Researcher: The target is a bacterial cyclic diguanosine monophosphate-binding protein: MDERRKFSRILFDTKARLFTESQVWETRILDLSLNGALVASPNDFSPEGNSLSLAFSLPESDVEVQMQTLIAHQKPGMIGLKCEHIDVESISHLRRMVELNLGDASLLNRELEHFIESHEKGD

The starting binder is a nanobody: DVQLQASGGGSVQAGGSLRLSCVASQNTSGFYMMGWYRQVPGSQRERVALIFLDDIFYAGSVEGRFTISRDNAKNSIYLQMNNLKPEDSAVYYCRASHGGTYWGQGTQVTVSS

The two are predicted to dock like this:
């Protein structure tokens, strides 16, 4: 069984919010990683720009993860979000969830390297 | 605004050791990524060692010789550099992230053969 697929399936139906200072939409997580998320397109999705906050609760927890994102792509029914900013508490919870779902240190290290490289390209 | 102050560079003969320090002007417990990069004139900065949360990553050329550590009580990170080689000569910079990216001023490390 693919460890990444188990992690994605676990979060497949998790409710989430996309929001700005003035707009809020309800959605669901389709796929999640340290670098961003794929979410279902909300009804009447009409953002004024490409910057959005994403918030969701972890499975079986009252812990909320929040990240600032950019819309990286839009496809019919789906929006790809790239993580731009995340606080230490949220990234800690995500890292732990990814670790638990992957179950393999090599795969986790690869995901962490991709995250680090993404931040370095922003330099 | 975060300020990072790097220190501890100097001149040493090959096989020697140096310890670099980087002190932040703010509490480092909120930083999820902190590390050391180095640059030789005419080249891009390269990653040397990085702490991401509790995970540590080293460049292959320094693994086993360099050790990065963090002391949040002192708002500091360190780089212990052992068995130094002339190829380690560079300006070393500390870098930190919590929302934006912040760089310290460089500290020169010179290793003579």
């Amino acid at each position: 069984m693919d460890e990444r697929r188990k992690f994605s399936r676990i979060l497949f139906d998790t409710k989430a919010r996309l929001f700005t200072e003035s707009q809020v939409w309800e959605t669901r997580i389709l796929d999640l990683s340290l670098n961003g998320a794929l979410v279902a397109s909300p009804n009447d999705f009409s953002p004024e720009g490409n910057s959005l906050s994403l918030a969701f609760s972890l499975p079986e927890s009252d812990v909320e993860v929040q990240m600032q994102t950019l819309i990286a792509h839009q496809k019919p029914g789906m929006i790809g979000l790239k993580c731009e900013h995340i606080d230490v508490e949220s990234i800690s919870h995500l890292r732990r969830m990814v670790e638990l779902n992957l179950g393999d240190a090599s795969l986790l290290n690869r995901e962490l390297e991709h995250f680090i490289e993404s931040h370095e390209k922003g330099d | 605004d975060v300020q990072l102050q790097a220190s501890g560079g100097g001149s040493v003969q090959a096989g020697g050791s140096l310890r670099l320090s980087c002190v932040a002007s703010q509490n480092t417990s909120g930083f999820y990524m902190m590390g050391w990069y180095r640059q030789v004139p005419g080249s891009q900065r390269e990653r040397v060692a990085l702490i991401f949360l509790d995970d540590i990553f080293y460049a292959g050329s320094v693994e086993g010789r360099f050790t990065i550590s963090r002391d949040n009580a002192k708002n500091s990170i360190y780089l212990q550099m052992n068995n130094l080689k002339p190829e380690d000569s560079a300006v070393y910079y500390c870098r930190a992230s919590h929302g934006g990216t912040y760089w310290g001023q460089g500290t020169q490390v010179t290793v003579s053969s």

Numbering each chain sequentially, where do they meet?

Modeller: Mainly on the target's C-terminal helices. The binder's Tyr32, in CDR1, and Leu50, Phe52, Leu53 and Phe57, in CDR2, cover a hydrophobic patch including Val88, Ile91, Leu112, Phe115 and Ile116. Around it, binder Asp55 pairs with target Arg95, and framework Arg47 with target Glu113 and Glu120. All structures and outcomes here are computed, so experiments might disagree.

Researcher: Which way does F31L move binding?

Modeller: Neither way appreciably, in the prediction. The binder's Phe31, in CDR1, only grazes target Val88, and leucine makes no lasting contact, so there seems little to lose. Binder Met33 picks up target Phe115, but the starting design remains the baseline.

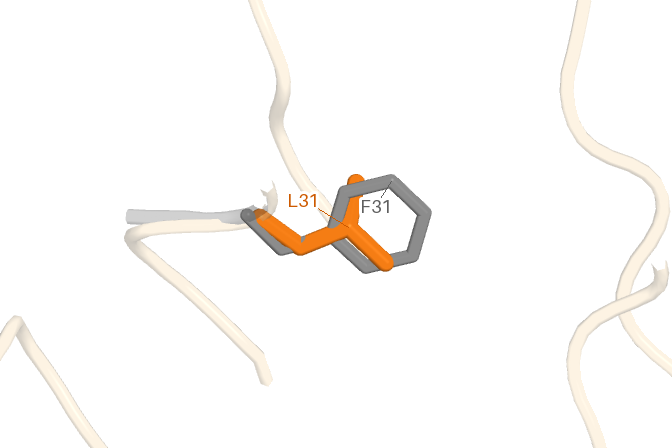
F31L, with the old side chain gray and the new one orange; target residues, blue in these close-ups, are too distant to appear. Each close-up shows one of several predicted models, with close polar atoms joined by dashes; the text follows the consensus of the predictions, so the two can differ.

Researcher: How does F31A with F57W look?

Modeller: Poor, with far weaker predicted binding. Phe57 lies against target Leu112, Glu113 and Ile116, and tryptophan may be too bulky there. However, the mutant has no reliable docked position, and the alanine's share can't be separated out.

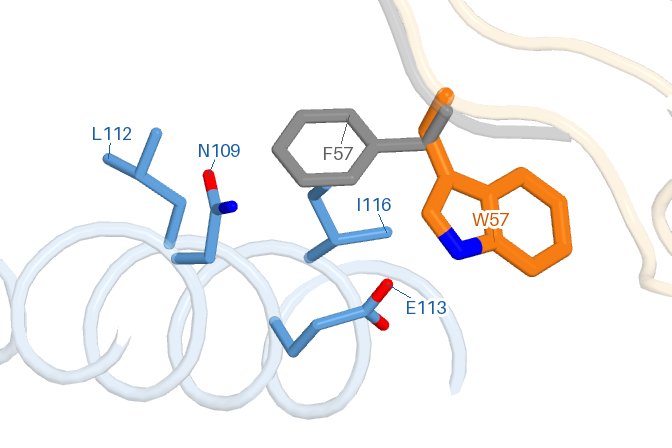
F57W, overlaid on the baseline pose, with target Asn109, Leu112, Glu113 and Ile116.

Researcher: If the binder carried G30L and F57L, would it bind more strongly?

Modeller: No, it is expected to weaken sharply, and no dependable complex emerges. Gly30 just brushes target Val88, and replacing it could restrict CDR1's backbone. Leucine at 57 gives up a flat ring against the target helix. Either could be responsible.

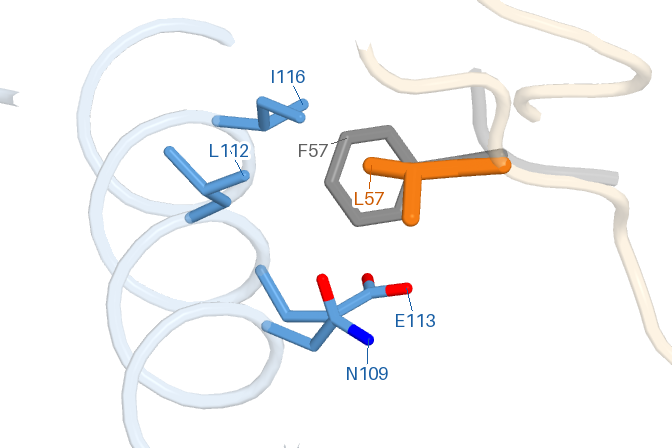
F57L beside target Asn109, Leu112, Glu113 and Ile116.

Researcher: Is binding preserved with F31W, F52W and F57V?

Modeller: No, predicted binding is greatly reduced, and the binder's placement becomes uncertain. Phe52 normally nestles among target Ile91, Leu112 and Phe115. Enlarging it while shrinking Phe57 plausibly spoils the fit around Leu112, which both rings touch, though no change is isolated.

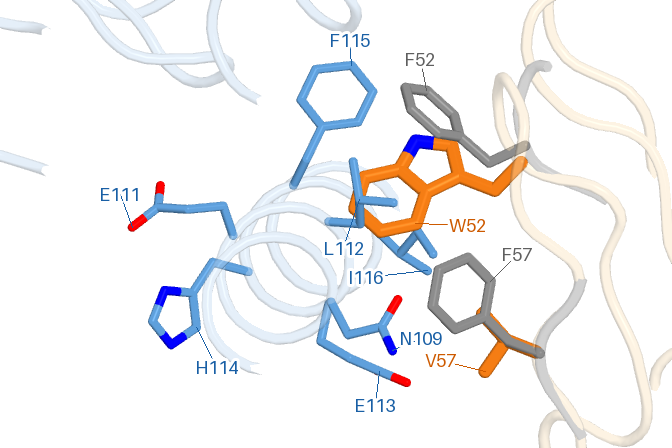
F52W and F57V, overlaid on the baseline pose, with target Asn109 and Glu111 through Ile116.

Researcher: What direction does binding take with F31E, Y32G and F57I?

Modeller: Steeply downward in the model, with no trustworthy pose. Tyr32 covers target Ile86, Val88, Ile91 and Phe115 and hydrogen-bonds to His119, which glycine has no side chain to do. The mutant also loses the ring at 57 and puts a charge near Val88, so several causes are possible.

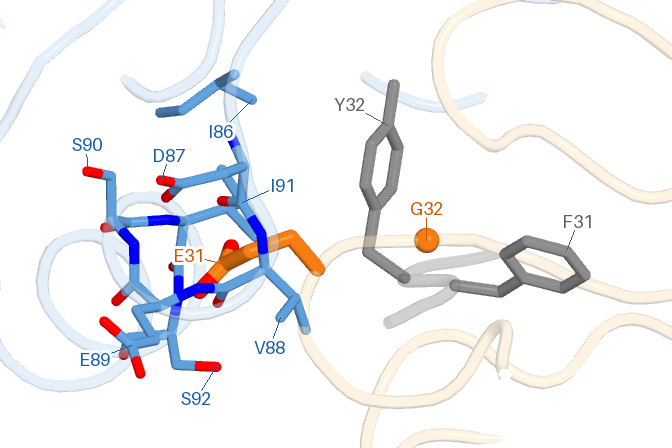
Y32G and F31E, overlaid on the baseline pose, with target Ile86 through Ser92.

Researcher: How do M33Y, L53I and F57Y look together?

Modeller: Poor: computed binding deteriorates badly, and the docking is unresolved. Binder Met33 touches target His119, while Leu53 rests on target Ile91, Ser92 and Arg95. These changes add bulk at 33, shift a branch at 53 and add a hydroxyl at 57, any of which might disturb close packing.

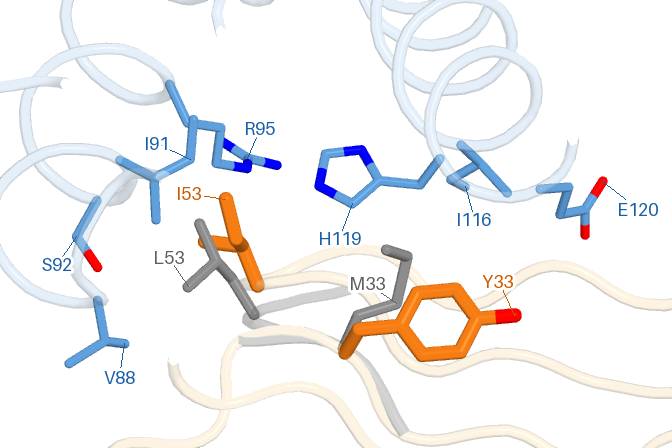
L53I and M33Y, overlaid on the baseline pose, with target residues including Ile91, Ser92, Arg95 and His119.

Researcher: Would H98N make binding stronger?

Modeller: Yes, it is predicted to, and this mutant becomes the baseline. His98, in CDR3, has no persistent target contact, whereas the smaller asparagine lightly touches target Ile86. Binder Met33 also gains target Phe115, but that happened with F31L too, so the contacts don't really explain the improvement.

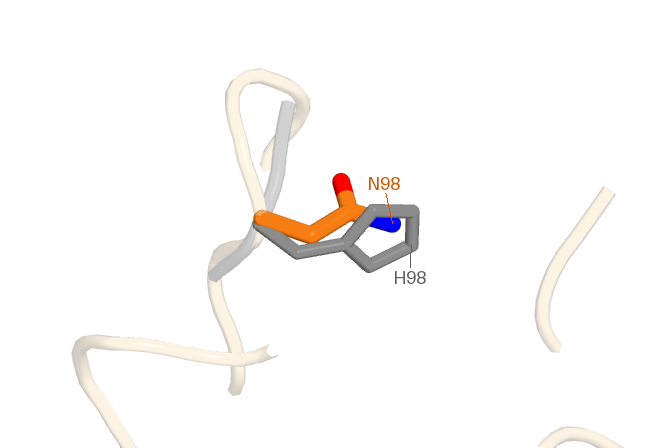
H98N, with no target residue near enough to be drawn.

Researcher: Does binding hold up with F57L alone?

Modeller: No, the prediction is far worse, with no settled binding position. In this baseline Phe57 covers target Leu112 and Ile116. Leucine is also hydrophobic, so the ring's shape seems to matter. The earlier tryptophan, tyrosine, valine and isoleucine mutants fit that reading, although they carried other changes.

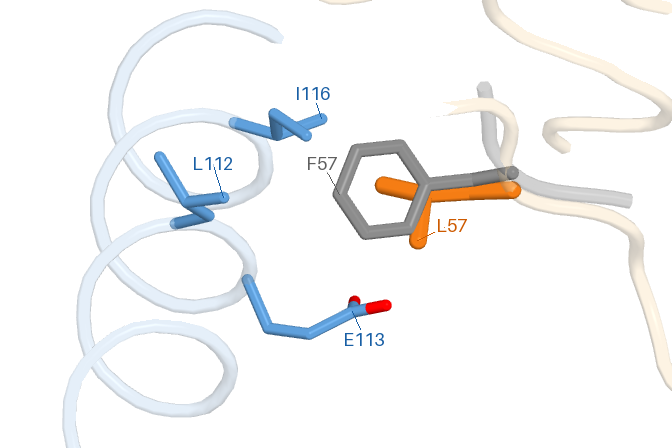
F57L beside target Leu112, Glu113 and Ile116.

Researcher: Which way does L53K take binding?

Modeller: Far downward, by prediction, and the complex can't be placed reliably. Leu53 sits against target Ile91 and Arg95. Lysine would bring a positive charge to a hydrophobic contact beside an already positive arginine, a likely mismatch on both grounds.

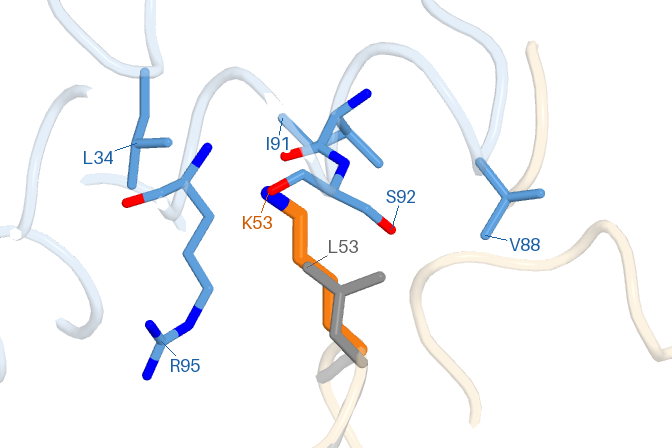
L53K, overlaid on the baseline pose, with target Leu34, Val88, Ile91, Ser92 and Arg95.

Researcher: How does L50F with L53V look?

Modeller: Poor, with a large predicted loss. Phe50 keeps leucine's contact with target Ile116, but the shorter Val53 merely skims target Ile91 and Ser92. Binder Arg47 and Phe52 gain Ile116, while Tyr32 loses target Phe115, and the salt bridges from binder Arg47 to Glu113 and binder Arg95 to Asp123 disappear. Lost reach at 53 is a plausible cause, but Phe50 may contribute.

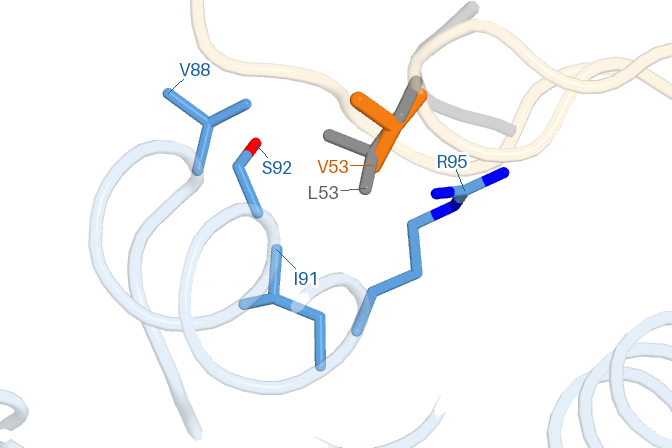
L53V beside target Val88, Ile91, Ser92 and Arg95.

Researcher: If the binder carried L50Y and G99Y, would binding strengthen?

Modeller: Yes, in the model, and both enter the baseline. Tyr50 retains target Ile116 and adds packing and a hydrogen bond with Glu113. In CDR3, Gly99 only skirts target Glu84, His85 and Ile86, whereas Tyr99 lies across His85, Ile86 and Asp87, with a hydrogen bond to Gln68 and a backbone one to His85. Binder Arg47 gains a salt bridge to target Glu117, although Met33 and Phe52 shed some contacts. Both tyrosines offer broad rings with polar tips, suited to these partly polar edges, so neither gets sole credit.

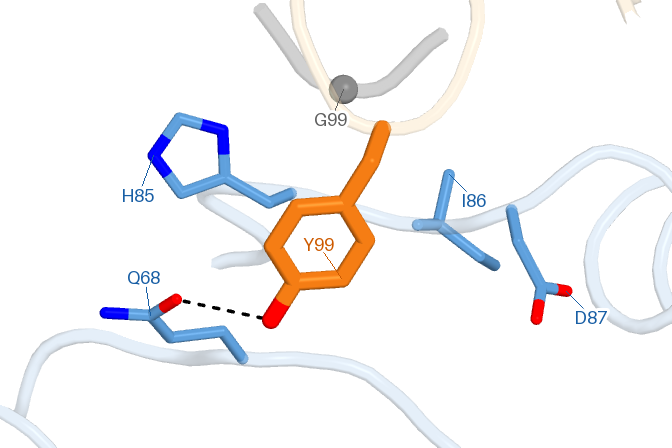
G99Y beside target Gln68, His85, Ile86 and Asp87.

Researcher: Is binding preserved with F31V, N98W and Y99V?

Modeller: No, it is expected to drop heavily. Val31 and Trp98 make only the glancing contacts of their predecessors. Val99 keeps target His85 and Asp87, but loses the Gln68 bond and trades packing on Ile86 for a backbone hydrogen bond. Binder Thr101 also leaves target Lys121. The missing ring may matter, though these modest differences don't fully explain the drop.

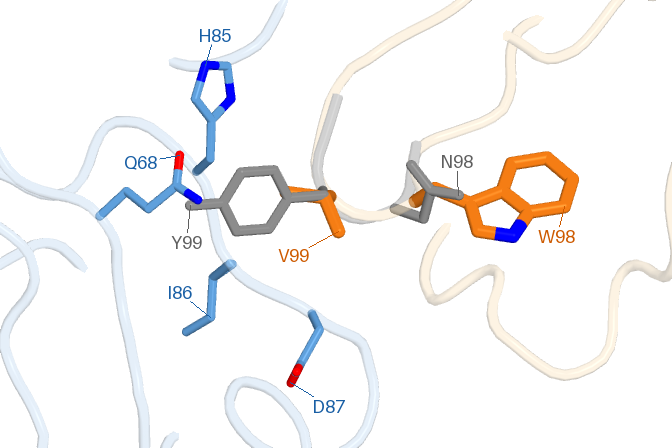
Y99V and N98W beside target Gln68, His85, Ile86 and Asp87.

Researcher: Where does binding go with F31W and Y32F?

Modeller: Sharply down in the prediction, leaving no convincing complex. Tyr32 now contacts target Val88, Ile91 and Phe115, which phenylalanine could in principle also cover. The lost hydroxyl or the bulky Trp31 next door could be responsible; the contacts don't say which.

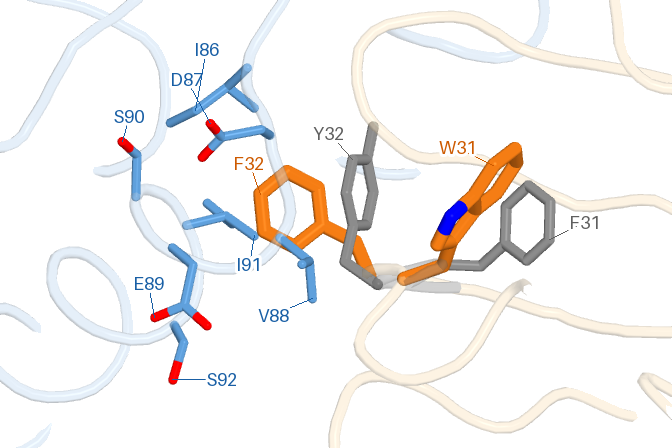
Y32F and F31W, overlaid on the baseline pose, with target Ile86 through Ser92.

Researcher: How do M34L, Y50S and D55Y look?

Modeller: Promising: predicted binding improves, and all three join the baseline. CDR2's Asp55 forms a salt bridge with target Arg95. Tyr55 instead hydrogen-bonds to that arginine and packs against it, Leu108 and Leu112, while neighbouring binder Asp54 takes over the salt bridge. Binder Phe52 and Leu53 also regain target Ile91.

Ser50 gives up target Glu113 and scarcely reaches Ile116, and position 34 has no stable contact before or after. The binder also loses its salt bridges to Glu120 and Tyr99's bond to Gln68. Covering more hydrophobic surface while keeping the arginine paired may outweigh those losses, but the changes aren't separated.

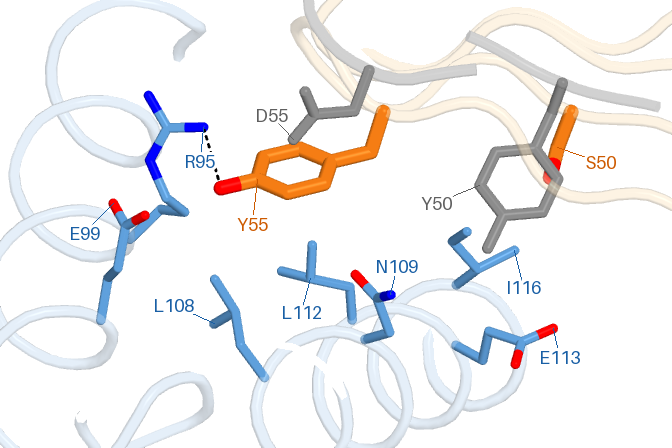
D55Y and Y50S with target residues including Arg95, Leu108, Leu112, Glu113 and Ile116.

Researcher: Would R95L in the binder give stronger binding?

Modeller: No, it is modelled as much weaker. This CDR3 arginine hydrogen-bonds to the backbone of target Ile116 and His119 and rests against Glu120. Leucine can't donate those side-chain bonds and hardly reaches Glu120. Binder Arg47 also loses target Ile116 and Glu117, and Leu53 loses Ser92, suggesting that the arginine steadies the wider interface.

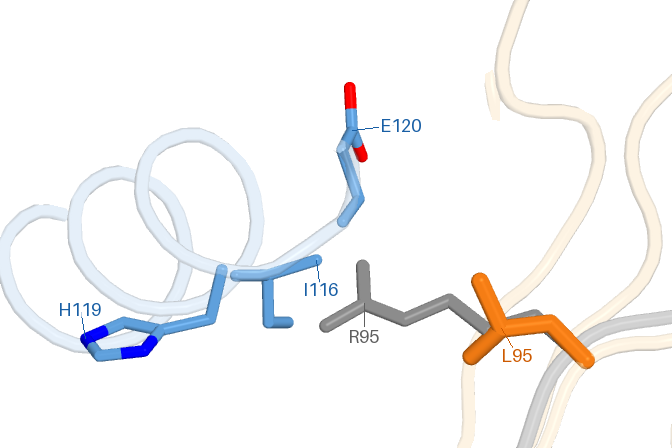
Binder R95L beside target Ile116, His119 and Glu120.

Researcher: Is binding retained with L53I and D54R?

Modeller: No, computed binding falls a long way, and the pose is uncertain. Asp54 pairs with target Arg95, so an arginine would likely turn attraction into repulsion. Isoleucine may also fit target Ile91, Ser92 and Arg95 less well than Leu53 does. Their effects can't be told apart.

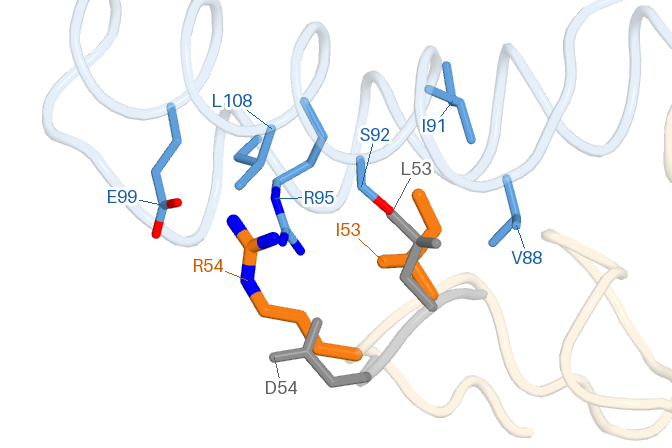
L53I and D54R, overlaid on the baseline pose, with target residues including Ile91, Ser92 and Arg95.

Researcher: Which way does binding move with Y55I and T101E?

Modeller: Strongly downward in the prediction, without a credible docked arrangement. Isoleucine lacks the ring and hydroxyl that Tyr55 sets against target Arg95. CDR3's Thr101 hydrogen-bonds to the backbone of target His119 and Asp123 and touches Glu120, so glutamate would put a negative charge among acidic residues. Both could hurt.

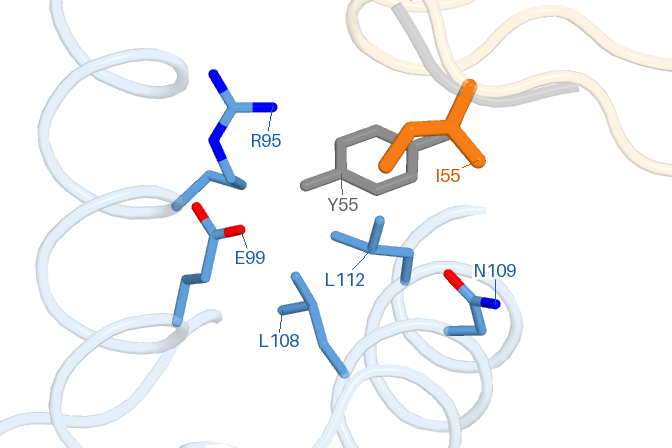
Y55I, overlaid on the baseline pose, with target Arg95, Glu99, Leu108, Asn109 and Leu112.

Researcher: Which design comes out best overall?

Modeller: The one carrying M34L, L50S, D55Y, H98N and G99Y relative to the start. Its predicted binding is far better than the starting design's, and its interface is modelled with confidence: DVQLQASGGGSVQAGGSLRLSCVASQNTSGFYMLGWYRQVPGSQRERVASIFLDYIFYAGSVEGRFTISRDNAKNSIYLQMNNLKPEDSAVYYCRASNYGTYWGQGTQVTVSS

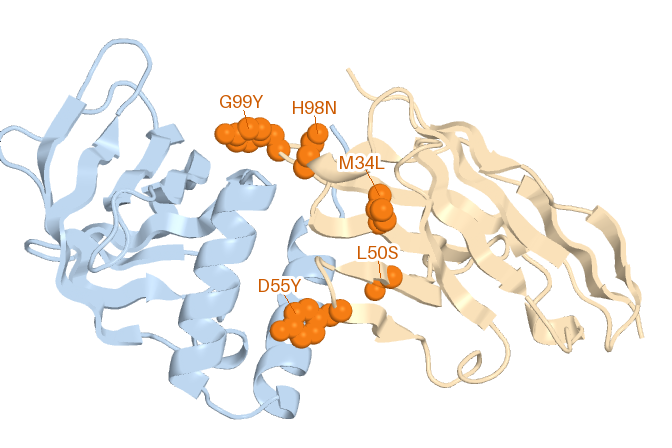
The final complex, with the target pale blue, the binder pale orange and side chains that differ from the start as orange spheres.

Researcher: What does this target want from a binder?

Modeller: The predictions favor closely fitted hydrophobic side chains over its helical patch: the binder's Tyr32, Phe52, Leu53 and Phe57. The evidence is most direct at 53 and 57, since 32 and 52 only changed alongside other positions.

Around that core, they favor Tyr55 and acidic Asp54 facing target Arg95, and Tyr99 across target His85 to Asp87, though both tyrosines arrived with other changes. Asparagine is preferred to histidine at 98. At the target's acidic end, binder Arg47 supplies salt bridges, while binder Arg95 and Thr101 supply hydrogen bonds to the backbone. Position 50 can be small, and 31 tolerates leucine.

They argue against replacing Phe57, charging or reshaping Leu53, and making the binder's Arg95 hydrophobic. Less certainly, avoid positive charge at 54 and negative charge at 101, where each would face a like charge on the target.